Student: What surface of the target, bacterial Selenoprotein O, does this binder cover?

Tutor: Mainly one helix, with nonpolar side chains among charged ones, plus neighbouring loops and strands. The binder is a three-helix miniprotein of 63 residues. All structures and binding outcomes here are computed predictions, not measurements.

Student: The target sequence is: MNNFSLEQTYASLPERFYAQVELSPVAAPQLIKLNEKLAEALGLDTAWLASPAGIAMLAGQAMPEGVQPVALAYAGHQFGNFVPRLGDGRALLLGDVTDSAGKTWEIQLKGSGRSPFSRRGDGRAALGPVLREYVVSEAMAVLGIPTTRSLAAVRTGETVLRETPLPGAVLTRVAASHIRVGTFQFFCRAGG

The starting binder is: MDALEAFIGLVAEFLEVLSEESGEDIEETEKLFAAVLRYAPKVLKNPDDREKFRDFLEDFMDI

Backbone model:
């Protein structure tokens, strides 16, 4: 029995900070790369992630019972600046996971389609930019530079319309969680 | 060592995918990946170069 689930820490936030997302299925999801060492370090089931069900999740096509994705209206801070309403069209948050050291990480998809907070874009990504971002983030990690990691890249089997039609892809990102109790306490006290 | 070797393999794998499938000119991406491969070992041997390499890479990140 393969049970895959992620923590849904966002549920402790007021509803104005997140919204449910209608999934944007794709024609033919196919795995390009799974970062197996990162997945193992996070305690994620690598065999499941590489399975058809895992690939469907990583493509934003379908979710297992233990995953209820949301879009975040509140993206948190960028380089020390508070931005109360970031990125309509922000990444799709699948959920979070706590590693063996007790640190919490968000698992996000980039390029998985439009969200309730999308402004104008199609919410998709082309293969080139997806693989470039994967390599750059993992280069940072190899060098010990704190950074958002890349967990997986998948082909969608669809084209994205840019200056020319390009093959589409979805990137799975892993970022330190900003939804923790500290964020909730901040808003509660500031409102006070 | 193993992390760097895995990274080198990743770059080679992704360049092959891009050359076959990207549908666009990949020359700038090839140059970026080559620069990363050339510079990363220097940073690992001499951490004082870490800030320069981070600054270089940040020009290519969407985060």
């Amino acid at each position: 029995m393969n049970n895959f689930s992620l923590e849904q820490t966002y549920a402790s936030l007021p509803e104005r900070f997140y919204a449910q997302v209608e999934l944007s299925p794709v024609a033919a999801p196919q795995l390009i790369k799974l970062n197996e060492k990162l997945a193992e370090a996070l305690g994620l089931d690598t065999a499941w992630l590489a399975s058809p069900a895992g690939i469907a999740m990583l493509a934003g096509q379908a979710m297992p019972e233990g995953v209820q994705p949301v879009a975040l209206a509140y993206a948190g801070h960028q380089f020390g600046n508070f931005v109360p309403r970031l990125g309509d069209g922000r990444a799709l948050l699948l959920g979070d996971v706590t590693d063996s050291a007790g640190k919490t990480w968000e698992i996000q998809l980039k390029g998985s389609g439009r969200s309730p907070f999308s402004r104008r874009g199609d919410g998709r990504a082309a293969l080139g930019p997806v693989l470039r971002e994967y390599v750059v983030s993992e280069a940072m990690a190899v060098l010990g530079i704190p950074t958002t990691r890349s967990l997986a890249a998948v082909r969608t089997g669809e084209t994205v319309l840019r200056e020319t039609p390009l093959p589409g892809a979805v990137l799975t990102r892993v970022a330190a969680s900003h939804i923790r109790v500290g964020t909730f306490q901040f808003f509660c006290r500031a409102g006070g | 060592m193993d992390a760097l070797e895995a990274f080198i393999g990743l770059v080679a794998e992704f360049l092959e995918v891009l050359s076959e499938e990207s549908g666009e000119d990949i020359e700038e991406t090839e140059k970026l990946f080559a620069a990363v491969l050339r510079y990363a070992p220097k940073v690992l041997k001499n951490p004082d170069d870490r800030e320069k390499f981070r600054d270089f890479l940040e020009d290519f990140m969407d985060i």

The first candidate has L57->F, in the binder's third helix. How does it fare?

Tutor: Predicted binding is stronger, making this the best design so far. L57 rested on target V136 and M140, which phenylalanine only grazes. However, binder A40 now meets target L143, and binder F53 meets target A139. The larger ring may help by settling its neighbours against the target.

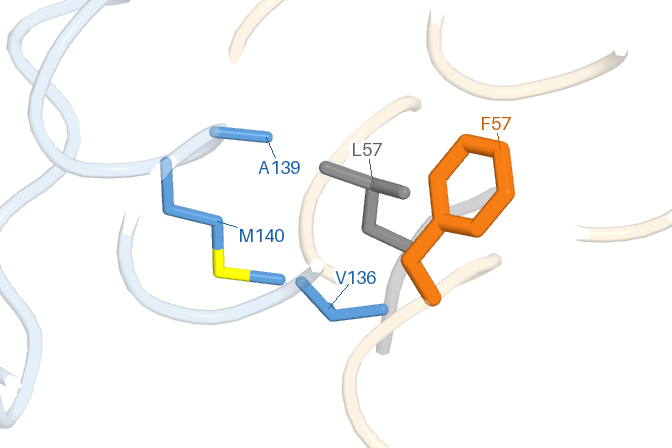
L57->F beside target V136, A139 and M140, with the old side chain gray, the new one orange and target residues blue. Dashes in these pictures mark polar contacts in a single prediction; the description keeps to bonds found in a majority of the models.

Student: Keeping F57, what about F33->V in the second helix?

Tutor: The modelled interface deteriorates. F33 lay against target R132 and V135, whereas valine just brushes V135. Binder D25 gains a salt bridge to R132, but that apparently cannot replace the ring's reach.

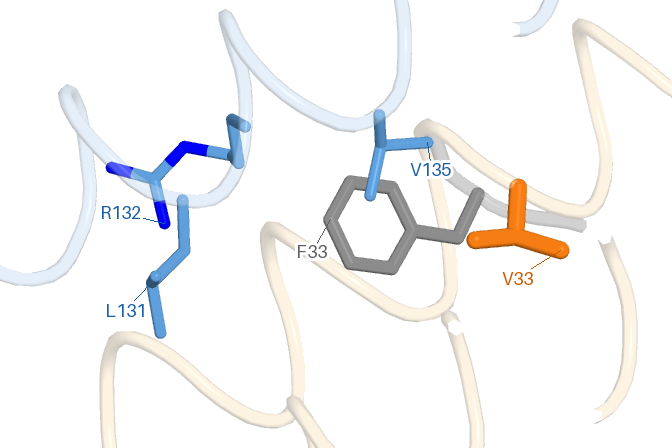
F33->V with target L131, R132 and V135.

Student: And F14->E, in the first helix?

Tutor: Predicted binding is far weaker, and the binder has no reliable placement. F14 nestled among target K33, L131, Y134 and V135. Glutamate might seem a partner for the lysine, but it probably puts a charge where a mostly nonpolar patch needs covering.

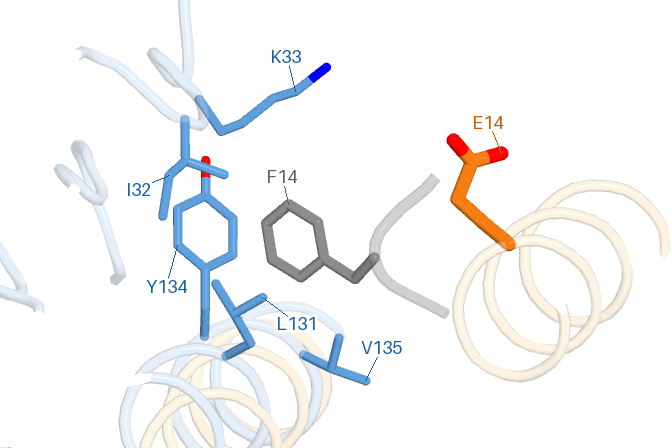
F14->E, overlaid on the earlier pose, with target I32, K33, L131, Y134 and V135.

Student: What does E21->Y do, in the loop after that helix?

Tutor: The modelled interface deteriorates sharply, leaving the pose uncertain. E21 formed a salt bridge with target R155. Neutral tyrosine cannot supply that charge pairing, which plausibly helps hold this end of the binder.

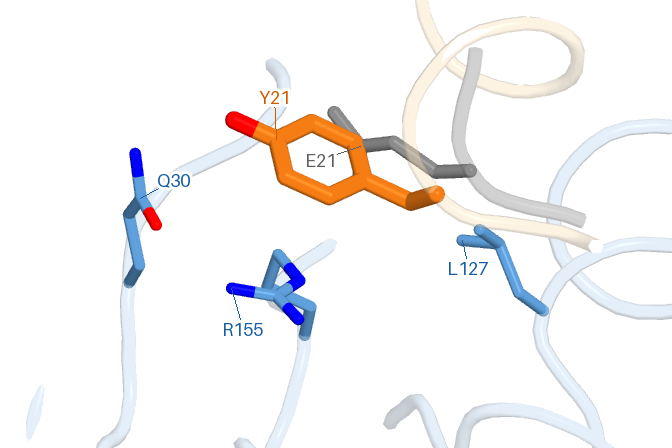
E21->Y with target Q30, L127 and R155.

Student: How about L32->F, in the second helix?

Tutor: Predicted binding is about the same, so leucine stays. Leucine leaned on target R132, and phenylalanine adds V136. Meanwhile, binder V17 loses target L131, and binder R50 loses its hydrogen bond to the target backbone at L143. Gains and losses may cancel.

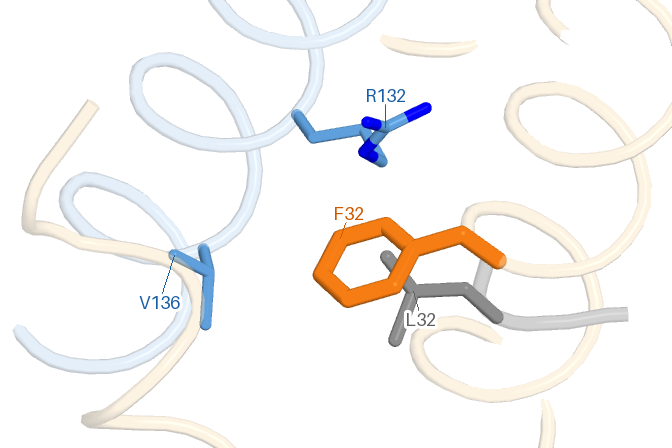
L32->F with target R132 and V136.

Student: And I63->Q, at the binder's tail end?

Tutor: The modelled interface holds roughly level, and the swap is left behind. I63 made backbone hydrogen bonds to target K110 and E133 and lay against those residues, P129, V130 and L171. Glutamine only skims that area. So much contact lost at so little cost suggests the tail contributes little.

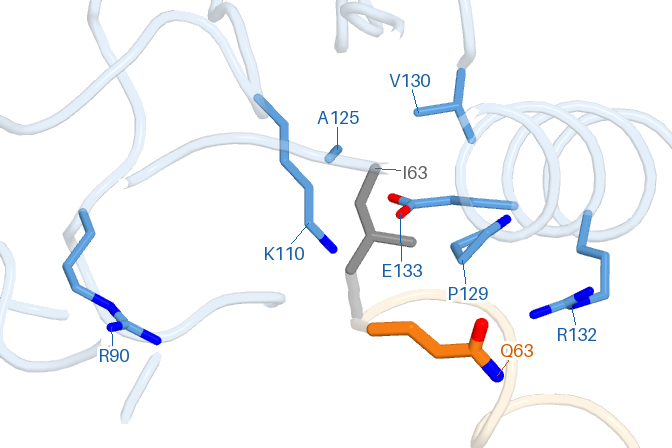
I63->Q with target residues including K110, P129, V130 and E133.

Student: What happens with S22->F, in the loop between the first two helices?

Tutor: It makes predicted binding weaker. Serine had only glancing contact with target L127, L166 and P167, and phenylalanine is similarly loose against P165 and P167. Binder E24 also loses target L166. The ring finds no snug site and may disturb the loop.

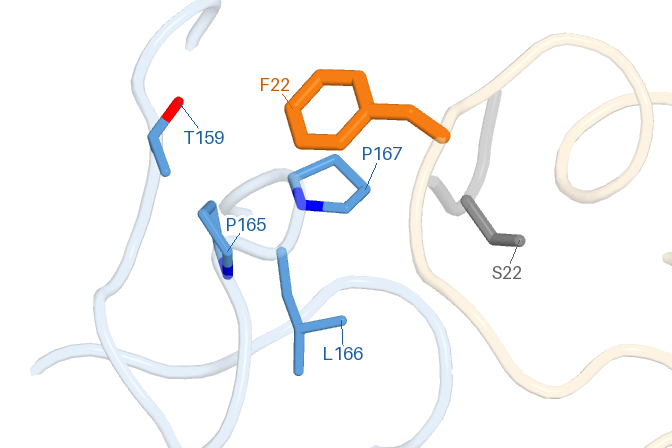
S22->F, with the old binder overlaid on the new pose, near target T159, P165, L166 and P167.

Student: What about A3->V, early in the first helix?

Tutor: Predicted binding is essentially unchanged, so alanine remains. Both side chains touch target V142, and nothing else shifts. The extra carbons seem to find nothing more to cover.

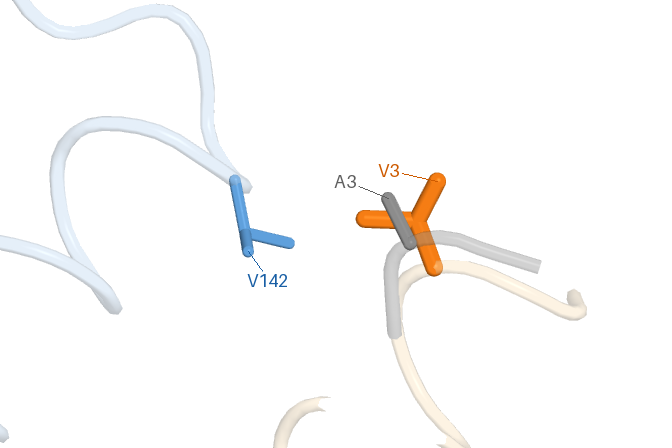
A3->V beside target V142.

Student: And V17->D, further along that helix?

Tutor: The modelled interface deteriorates severely, with no dependable pose. V17 sat against target L131. The L32->F candidate lost that contact harmlessly, so the likelier trouble is aspartate itself, which brings a charge beside a leucine and is poorly suited to helices.

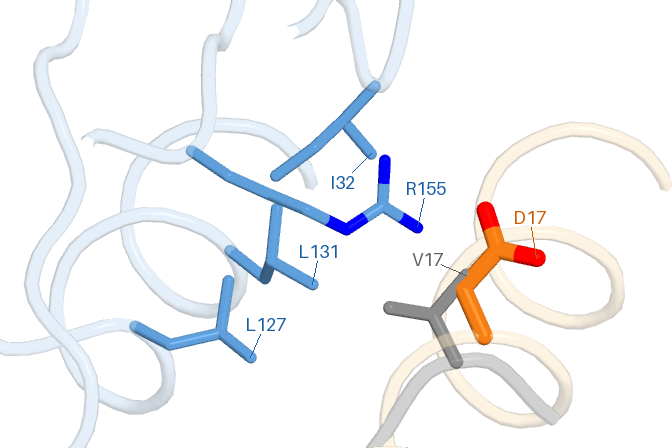
V17->D, overlaid on the earlier pose, with target I32, L127, L131 and R155.

Student: How does A40->N turn out, in the second helix?

Tutor: Predicted binding is much weaker. Alanine fitted against target L143, which asparagine hardly reaches. Binder V43 also loses L143, and binder R50 loses its backbone hydrogen bond there. A larger, polar group probably disrupts the close fit around that leucine.

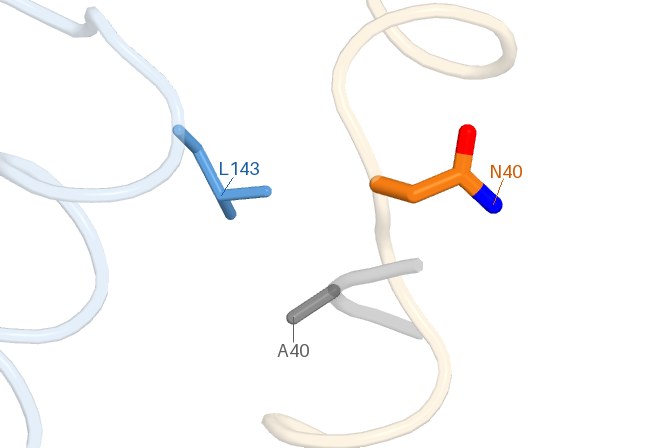
A40->N beside target L143.

Student: What of E24->Y, near the start of that helix?

Tutor: The modelled interface deteriorates greatly. Tyrosine keeps glutamate's contact with target L166 and adds G128, but binder F7, R54 and M61 lose target V135, M140 and E133, respectively. The ring may shift the whole binder, though the local contacts don't explain so large a drop.

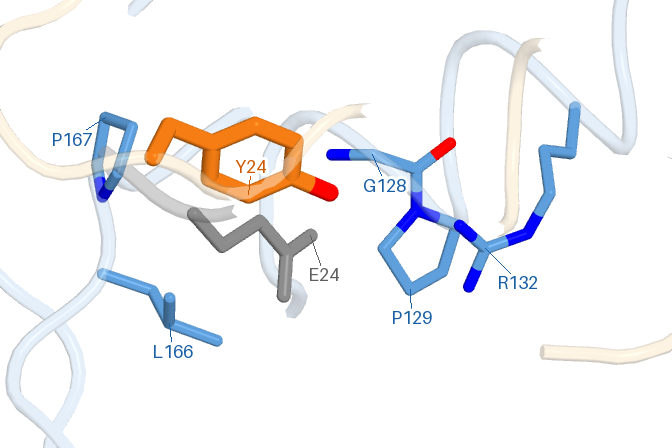
E24->Y with target G128, P129, R132, L166 and P167.

Student: Back at binder position 33, what does F33->Y give?

Tutor: Much weaker predicted binding. Tyrosine keeps target V135 but loses R132, and binder A40 and M61 come away from target L143 and M140. With valine too small and an added hydroxyl poorly tolerated, this site seems to need both phenylalanine's size and its nonpolar character.

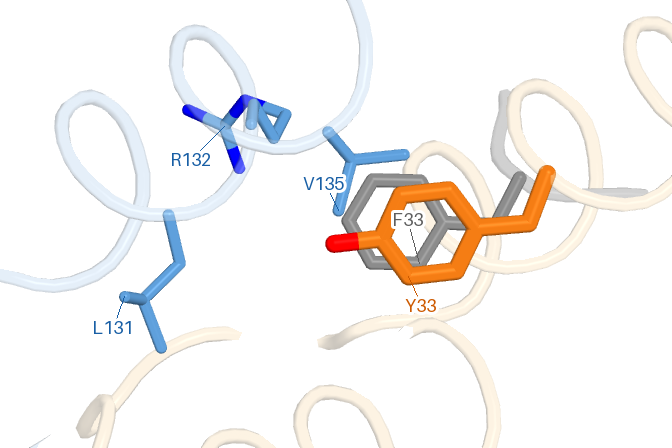
F33->Y with target L131, R132 and V135.

Student: And F60->H, in the third helix?

Tutor: The modelled interface improves, and this becomes the best design so far. F60 only brushed target R132, E133 and V136, while histidine settles against R132. Binder V11 gains target V135 and binder F14 gains target I32, although binder V17 and E24 lose target L131 and L166. A smaller, more polar ring may suit these charged surroundings.

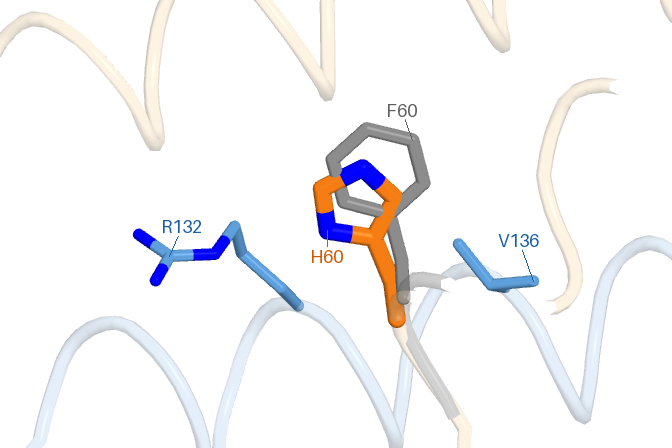
F60->H with target R132 and V136.

Student: With F57 and H60 in place, what about F7->V in the first helix?

Tutor: Predicted binding becomes far weaker. F7 spanned target V135, E138, A139 and V142, but valine reaches only the last two. Binder F53 also loses target A139. The ring probably matters because it bridges successive turns of the target helix.

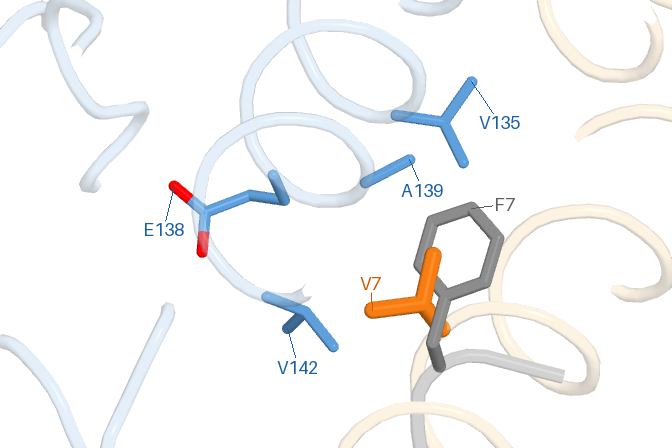
F7->V with target V135, E138, A139 and V142.

Student: And F53->Y, in the third helix?

Tutor: There is a large deterioration in the modelled interface. F53 was tucked among target A139, M140, L143 and I145, while tyrosine keeps no consistent target contact. That nonpolar cluster likely offers its hydroxyl neither room nor a hydrogen-bond partner.

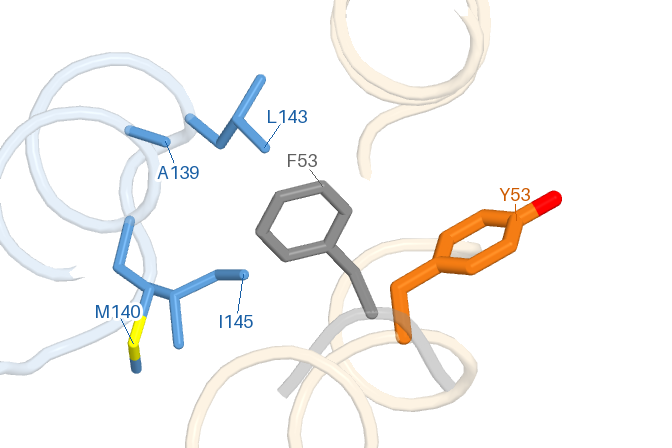
F53->Y with target A139, M140, L143 and I145.

Student: Which design is best overall?

Tutor: The one with L57->F/F60->H. Its predicted binding is far stronger than the starting binder's, and its interface is modelled with confidence.

Its sequence is: MDALEAFIGLVAEFLEVLSEESGEDIEETEKLFAAVLRYAPKVLKNPDDREKFRDFFEDHMDI

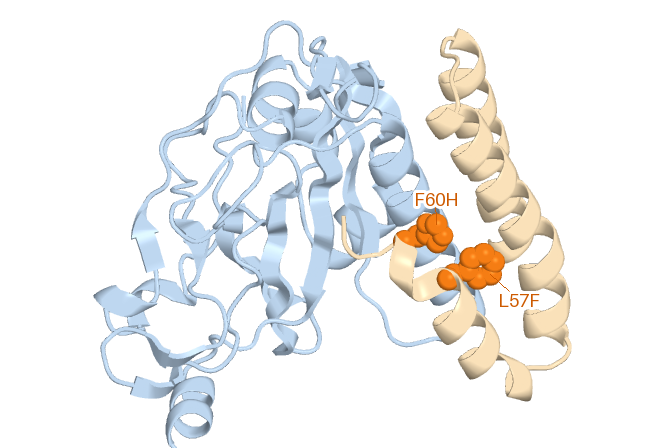
The final complex, with the target pale blue, the binder pale orange and the side chains changed from the start as orange spheres.

Student: So what does this target want from a binder?

Tutor: The predictions favor nonpolar cover along the target helix from L131 to L143. Binder phenylalanines carry much of it: F14 at target L131 and Y134, F33 at V135, F7 from V135 to V142, and F53 among A139, M140, L143 and I145. They also favor phenylalanine at binder position 57 near target V136, a small alanine at 40 against L143, and nonpolar valine at 17. Around that core, they favor binder E21 pairing with target R155 and binder H60 beside target R132.

Binder positions 3, 32 and 63 tolerate the swaps tried. The changes to avoid, by these predictions, are shrinking F7 or F33, adding a hydroxyl to F33 or F53, putting charged or polar groups at 14, 17 or 40, and placing bulky rings at 21, 22 or 24.